Editing a nanobody against a Desulfoluna receiver domain

The starting design is a 115-residue nanobody (VHH) that sits against a helix and the neighbouring strand and loops of its target, a response regulator receiver domain-containing protein from Desulfoluna. All structures and binding outcomes here are computed, and none is measured.

Target sequence: MVSLLVIDDDEALLNLYRLMLKRQGYRVHTAASGETGIRMFENGDYALVITDLVMGGMSGNGVAEYIRRSEKGVIPIIGVSGTPWQADARHFDAVMEKPVSMKDLVSSIRLLVGPPLEGEVAQRSGGVLRS

Starting nanobody sequence: QVQLQESGGGLVQPGGSLRLSCAASGSTSIIAGSGWYRQPPGKQREWVATITSLGKTYYADSVKGRFAISRDNAKNTVYLQMNDLKPEDTAVYYCNAVRNKTLSWGQGTQVTVSS

Here is the predicted structure of the unmutated complex.
Amino acid sequence: MVSLLVIDDDEALLNLYRLMLKRQGYRVHTAASGETGIRMFENGDYALVITDLVMGGMSGNGVAEYIRRSEKGVIPIIGVSGTPWQADARHFDAVMEKPVSMKDLVSSIRLLVGPPLEGEVAQRSGGVLRS
Amino acid sequence: QVQLQESGGGLVQPGGSLRLSCAASGSTSIIAGSGWYRQPPGKQREWVATITSLGKTYYADSVKGRFAISRDNAKNTVYLQMNDLKPEDTAVYYCNAVRNKTLSWGQGTQVTVSS
């Protein structure tokens, strides 16, 4: 079971990410700030983190740097932004420009961690997934 | 700017085989993670196969056992070997890859399986 952490201070966008990625078969946890995202990261096990770059408080670059310095620092990180050139690319495995295509986001997740079911059955688009 | 280019599509009879290629041009960067998708006529693009940056492979149920994805780093090319082709495999096939932190897609190659 592949769990994702999504960090973005836009609550409507977080709800969209949660819904759409859950339909793809991922377990999705959301945080509305970089600080909350870091606390969740410390207290949970995630296969991949998606973070907005420009947020009130801690930026996505700050989130990514924190994760890289942690014991779990090798997990993949995708940055999303309307200004992707502001990403410190050293900390990210992929950077995407807003507005984010859900097709491209799901594709990037697959290329970094594989399909939603670890090491086994490939997910079909629109199919039913089982835990 | 690096571009991905698919090749190897065509018209084939049911039961036949094709090998699709996805080549990166304009750079010596290695294709890290890569995958194939297809869009059947009148349908949404669907996932077919993935090879991750660590070399692990995954397949959709509909193609498992018939298709094989592989990577040749020396040629900076990813392949999709398609065997025992069926009419429902008819689609435009697209590759994608992450290179230099960026996801790119190819332009697509048509595969038609028709008796």

Numbering runs sequentially along each chain and follows no antibody scheme. The binder's framework lies along the target helix: Tyr37 hydrogen bonds to target Ser107, Trp47 rests on Arg110, and Trp105 meets Lys103 and hydrogen bonds to Asp104. Binder Arg45 sits near the like charge of target Lys103.

Binder Thr50 in CDR2 and Val98 in CDR3 both touch target Leu111, while Tyr58 in CDR2 covers the target loop at Gly114 and Pro115. In CDR3, Leu103 leans on target Asp104. Binder Lys101 pairs backbone to backbone with target Val95, lies across Asp93 and Ala94, and hydrogen bonds to the backbone of Phe92. Each round edits the best design so far, called the parent, and is compared with it.

Q: Is the Leu103→Tyr variant predicted to lose or gain affinity relative to the parent?

A: It loses a great deal of predicted affinity. The CDR3 leucine rests on target Asp104, but with tyrosine the binder cannot be placed reliably. A large ring with a polar tip may fit poorly against the helix. Leucine stays.

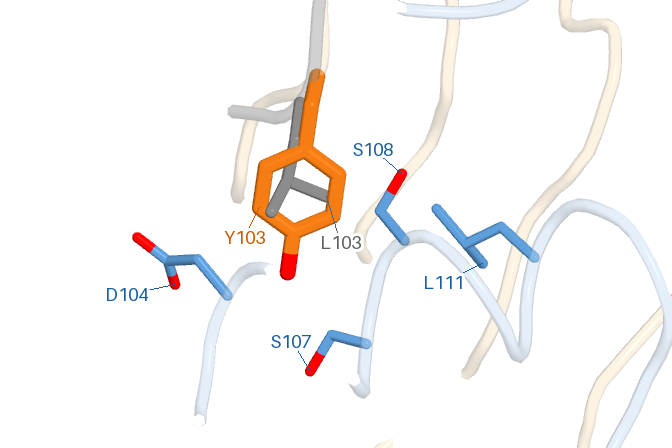
Leu103→Tyr, with the old side chain in gray, the new one in orange, and target Asp104, Ser107, Ser108 and Leu111 in blue. The close-ups each come from a single predicted structure, whose polar contacts are dashed; only those that persist from model to model count as bonds in the text.

Q: Is modelled binding lower or higher after Tyr58→Gln?

A: Lower. The CDR2 tyrosine covers target Gly114 and Pro115, whereas glutamine reaches only Pro115. The binder shifts, bringing its Trp47 onto that proline too. A flat ring probably suits this glycine and proline surface better than a flexible amide does, and Tyr58 is retained.

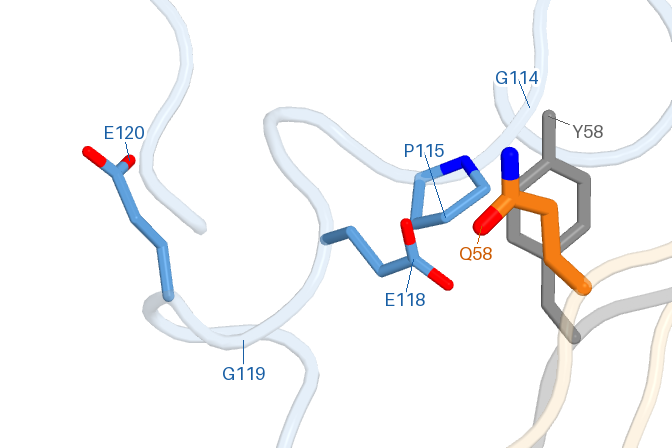
Tyr58→Gln beside target Gly114, Pro115 and Glu118.

Q: Does Gly33→Leu represent an improvement in predicted binding?

A: No, a large regression, and the edit is dropped. This CDR1 glycine only grazes target Leu111, and the leucine variant finds no dependable binding position. One plausible reading is that there is too little room for a side chain this size.

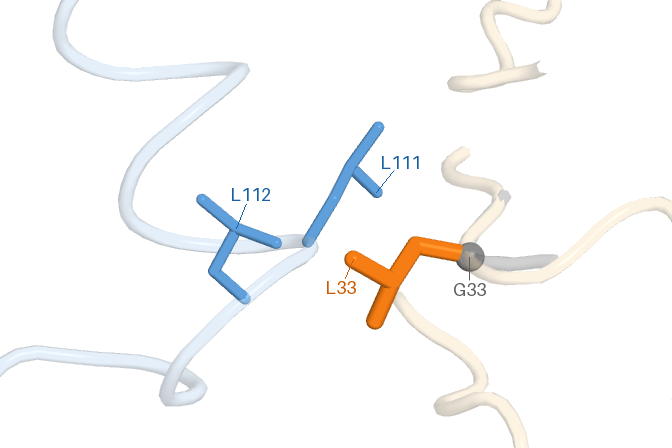
Gly33→Leu near target Leu111 and Leu112, with the variant laid onto the parent's pose.

Q: Tighter or looser computed binding after Thr57→Leu?

A: Tighter, and Leu57 joins the parent. Threonine at this CDR2 position has no lasting contact with the target. Leucine just brushes target Ala122, and binder Trp47 gains contact with target Pro115. So light a touch hardly explains the gain, which may come partly from better seating against the target loop.

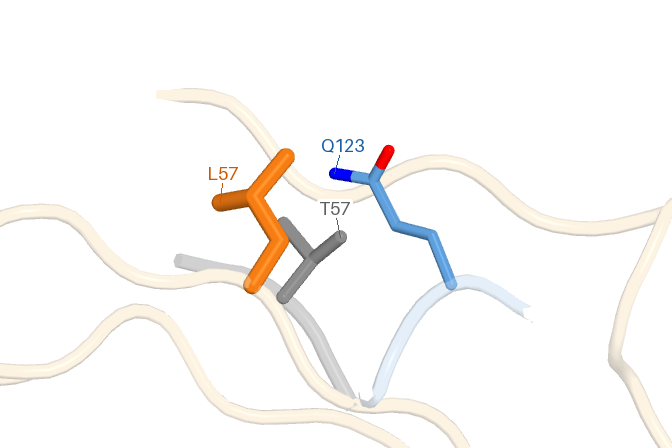
Thr57→Leu near target Gln123.

Q: Would Leu103→Trp be expected to make this binder worse at binding or better?

A: Far worse. Leucine's contact with target Asp104 gives way to a complex with no trustworthy arrangement. Tryptophan's double ring may be too bulky for the space between CDR3 and the helix. The parent is unchanged.

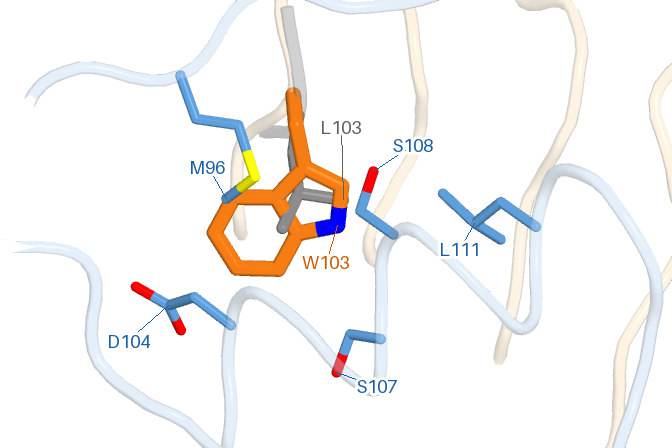
Leu103→Trp among target Met96, Asp104, Ser107, Ser108 and Leu111.

Q: Does the Leu103→Phe variant lose or gain predicted affinity relative to the parent?

A: It gains affinity, and the parent now carries Thr57→Leu/Leu103→Phe. Where leucine meets only target Asp104, phenylalanine also reaches Met96, Ser107, Ser108 and Leu111. Elsewhere, binder Tyr37 adds a hydrogen bond to target Arg110, and binder Val98 settles against target Ala94. A plain ring seems able to lie along the helix, having neither tryptophan's bulk nor tyrosine's hydroxyl.

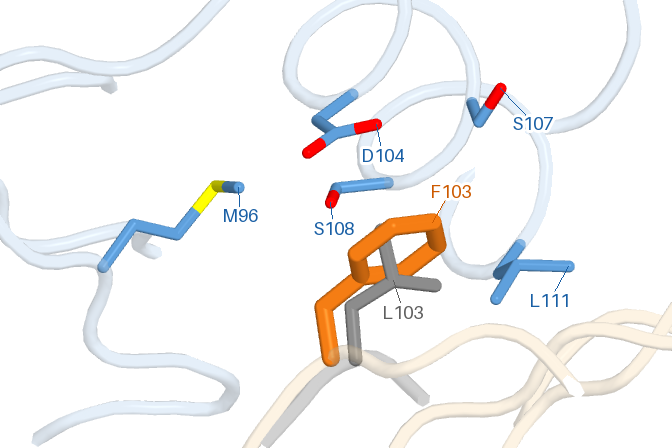
Leu103→Phe among target Met96, Asp104, Ser107, Ser108 and Leu111.

Q: Is predicted binding lower or higher after Phe103→Tyr?

A: Much lower, so phenylalanine stays. Its ring touches target Met96 and the helix from Asp104 to Leu111, yet adding a hydroxyl leaves the binder's placement uncertain. Burying a hydroxyl takes room and strips it of water, and either cost could matter here.

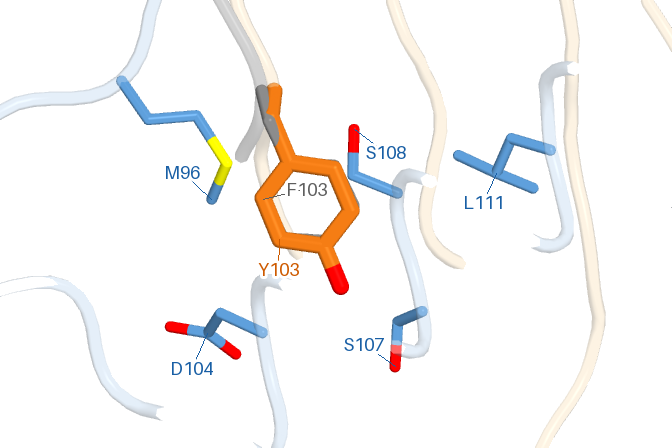
Phe103→Tyr with target Met96, Asp104, Ser107, Ser108 and Leu111.

Q: Does Ser53→Lys represent an improvement in modelled binding?

A: No, it is neither better nor worse. The CDR2 serine makes a backbone-to-backbone hydrogen bond with target Leu111, while lysine instead forms a salt bridge with target Asp93. The trade appears even, perhaps because water competes well for surface charges. The parent keeps Ser53.

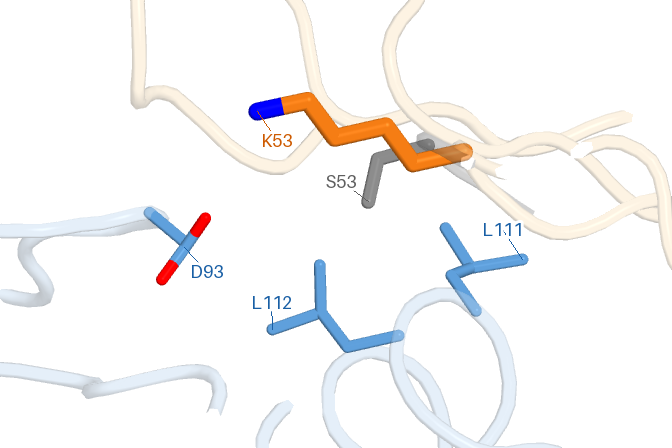
Ser53→Lys near target Asp93, Leu111 and Leu112.

Q: Tighter or looser predicted binding after Tyr58→Phe?

A: Neither, really, and tyrosine remains. Both rings lie on target Gly114, Pro115 and Glu118. Binder Thr52 picks up target Leu111, while binder Val98 lets go of target Ala94. Taken with the glutamine result, this suggests that the ring matters at position 58 and the hydroxyl is dispensable.

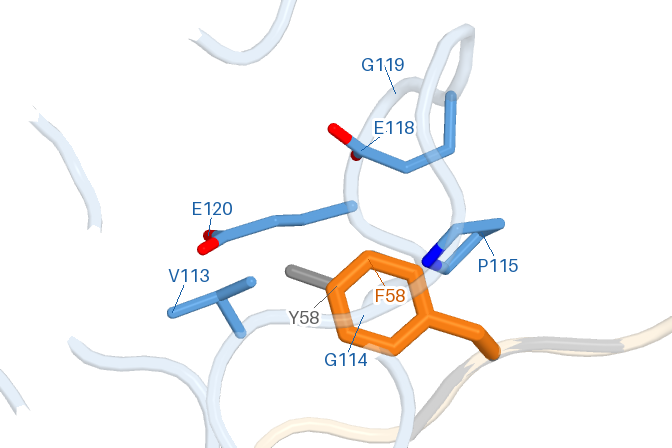
Tyr58→Phe beside target Gly114, Pro115 and Glu118, with the parent laid onto the new pose.

Q: Would Gly35→Asp be expected to make binding worse or better?

A: Much worse. The CDR1 glycine scarcely reaches target Leu111, while aspartate presses on both Arg110 and Leu111. Binder Thr50 gains contact with target Arg110, but binder Asn96 loses Leu111. Crowding a charge against a leucine probably costs more than the nearby arginine repays. Gly35 stays.

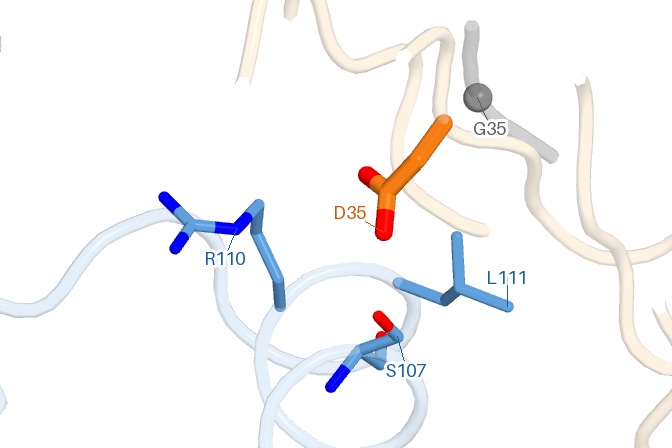
Gly35→Asp facing target Ser107, Arg110 and Leu111.

Q: Does the Lys101→Tyr variant lose or gain computed affinity relative to the parent?

A: It loses affinity and is set aside. In the parent, this CDR3 lysine hydrogen bonds to the backbones of target Ala89 and Phe92. Tyrosine merely rests against them, while keeping the Asp93 contact and the backbone pairing with Val95. The lost bonds, a poorly fitting rigid ring, or both could be responsible, and this round cannot separate them.

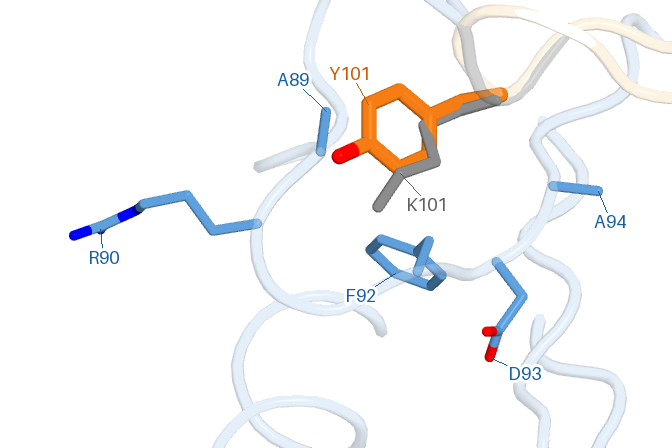
Lys101→Tyr beside target Ala89, Phe92, Asp93 and Ala94.

Q: Is modelled binding lower or higher after Val98→Ile?

A: Higher, and Ile98 enters the parent alongside Leu57 and Phe103. The CDR3 valine touches target Ala94 and Leu111. Isoleucine, one carbon larger, keeps both and extends to Ser108 and Leu112. The binder shifts, and its Thr52 meets target Leu111. The extra carbon likely fills a mostly hydrophobic gap between strand and helix.

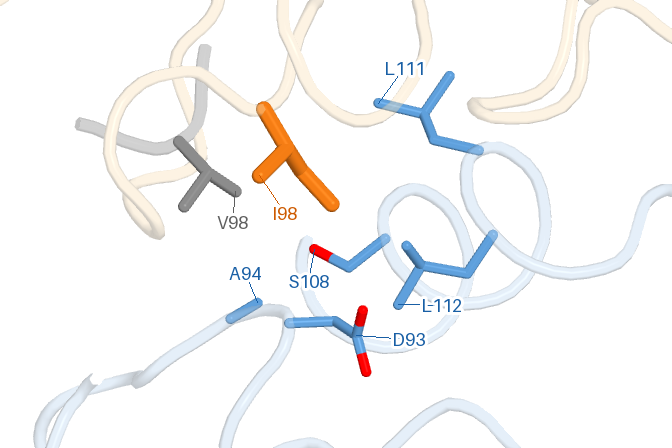
Val98→Ile among target Ala94, Ser108, Leu111 and Leu112.

Q: With Ile98 in place, does Phe103→Tyr represent an improvement in predicted binding?

A: No, a large regression, and Phe103 is kept. Tyrosine preserves the contacts with target Asp104, Ser107, Ser108 and Leu111 and even hydrogen bonds to Ser107. However, the binder moves, its Tyr37 loses the bond to target Arg110, and its Arg45 draws away from target Lys103. Accommodating the hydroxyl apparently costs more than the new bond and the separation of like charges return.

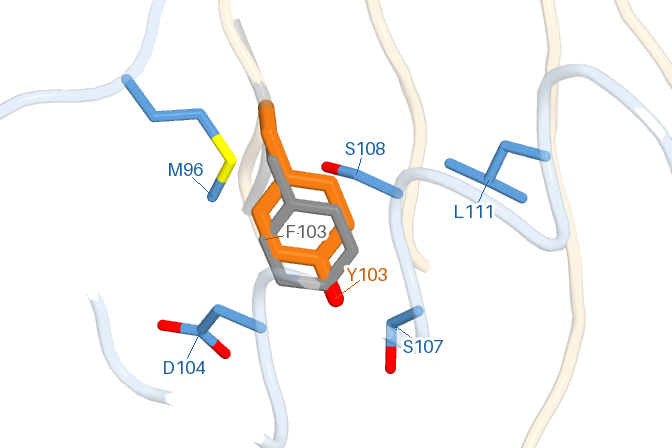
Phe103→Tyr against target Asp104, Ser107, Ser108 and Leu111.

Q: Tighter or looser computed binding after Gly35→Ile?

A: Far looser, so glycine remains. It sits just within reach of target Leu111, and with isoleucine no convincing complex emerges. Since both a charged and a hydrophobic replacement fare badly, lack of space is the likeliest shared cause.

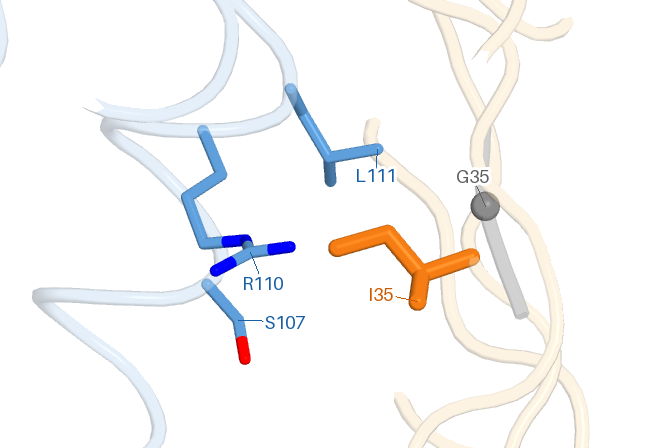
Gly35→Ile facing target Ser107, Arg110 and Leu111.

Q: Would Ser34→Gly be expected to make binding worse or better?

A: Neither better nor worse. Either residue at this CDR1 position only skims target Leu111. Binder Thr52 and Asn96 lose their contacts with that leucine without evident penalty. The serine side chain seems to contribute little, though it stays in the parent.

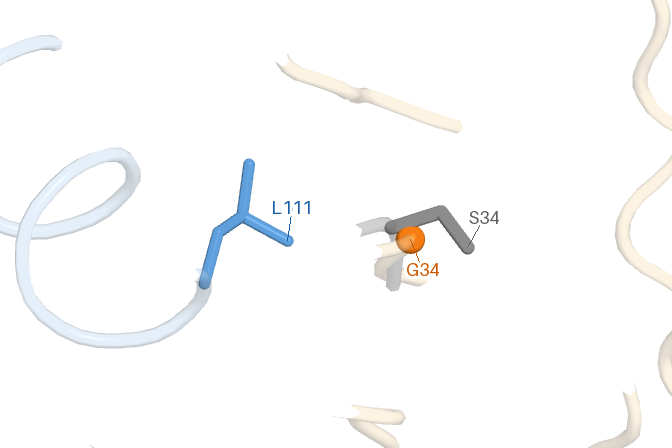
Ser34→Gly near target Leu111.

Q: Is the Lys101→Arg variant predicted to lose or gain affinity relative to the parent?

A: Neither gain nor loss, and lysine stays. The binder shifts, and arginine lies along target Ala89, Phe92, Asp93 and Ala94 without lysine's hydrogen bonds to the first two. The backbone pairing with Val95 survives. Packing by a long, flexible side chain can evidently stand in for the missing bonds.

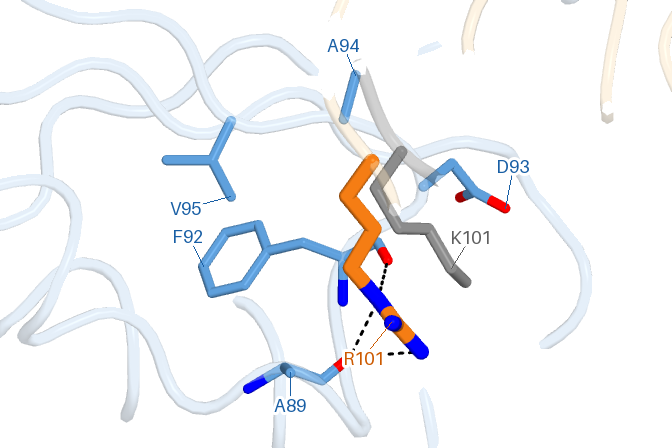
Lys101→Arg along target Ala89, Phe92, Asp93, Ala94 and Val95.

Q: Is predicted binding lower or higher after Lys101→Leu?

A: Essentially the same, so the parent stands. Leucine gives up the charge and the side-chain hydrogen bonds, but touches target Ala89, Asp93, Ala94 and Val95 and retains the backbone pairing. The earlier loss with tyrosine therefore more likely reflects the shape of its ring than the missing bonds alone.

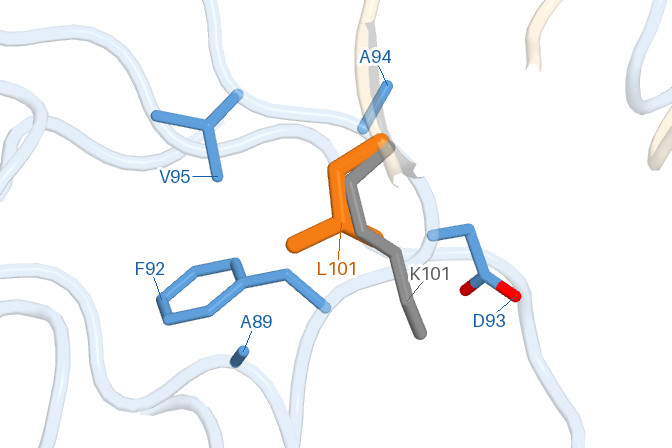
Lys101→Leu along target Ala89, Phe92, Asp93, Ala94 and Val95.

Q: Does Phe103→Leu represent an improvement in modelled binding?

A: No, it is neither better nor worse, and phenylalanine is retained. Leucine keeps target Asp104 but gives up Ser107, Ser108 and Leu111. Binder Tyr37 loses its bond to target Arg110, and binder Ile98 loses target Ala94. The contacts do not explain the tie. Phenylalanine's earlier advantage comes with Val98, so Ile98 may make the ring less necessary.

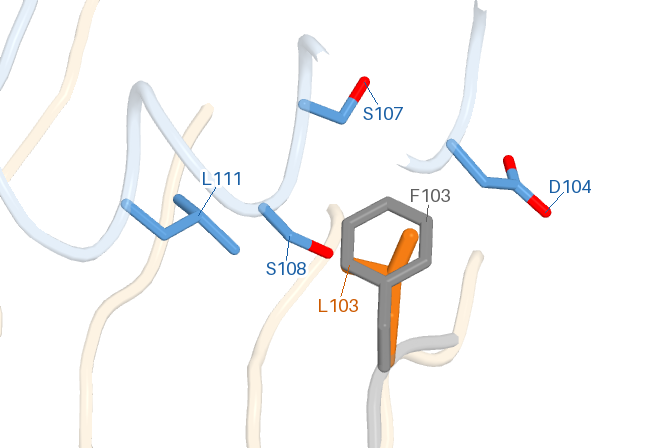
Phe103→Leu against target Asp104, Ser107, Ser108 and Leu111.

The best design overall carries Thr57→Leu/Val98→Ile/Leu103→Phe. It is predicted to bind far better than the starting design, and its interface is modelled with confidence. In this complex, binder Leu57 lies against target Gln123 and Arg124, binder Tyr59 against target Val121, and framework Ser70 against target Leu129.

Final nanobody sequence: QVQLQESGGGLVQPGGSLRLSCAASGSTSIIAGSGWYRQPPGKQREWVATITSLGKLYYADSVKGRFAISRDNAKNTVYLQMNDLKPEDTAVYYCNAIRNKTFSWGQGTQVTVSS

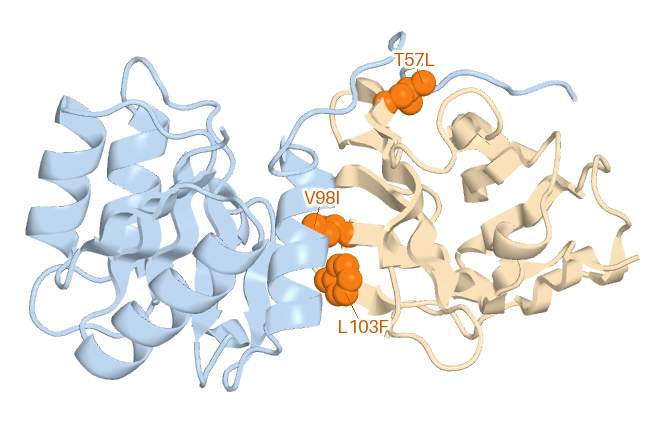
The whole final complex, with the target in pale blue, the binder in pale orange, and the side chains of Leu57, Ile98 and Phe103 as orange spheres.

For this target, the predictions favor close nonpolar packing around its Leu111 and the adjoining strand. Binder position 98 does better with isoleucine than valine. Position 103 takes phenylalanine, with leucine about as good once Ile98 is present. Toward the target's loop, they favor an aromatic ring at binder position 58 over Gly114 and Pro115, and leucine over threonine at 57. Binder position 101 pairs its backbone with target Val95 and accepts lysine, arginine or leucine. Framework Tyr37, Trp47 and Trp105 line the helix, although no edit tests their contribution.

The predictions argue against tyrosine or tryptophan at binder position 103, tyrosine at 101, glutamine at 58, and larger residues in place of Gly33 or Gly35. A new hydrogen bond or salt bridge does not ensure better predicted binding on this surface, where the fit of the side chain appears to count for more.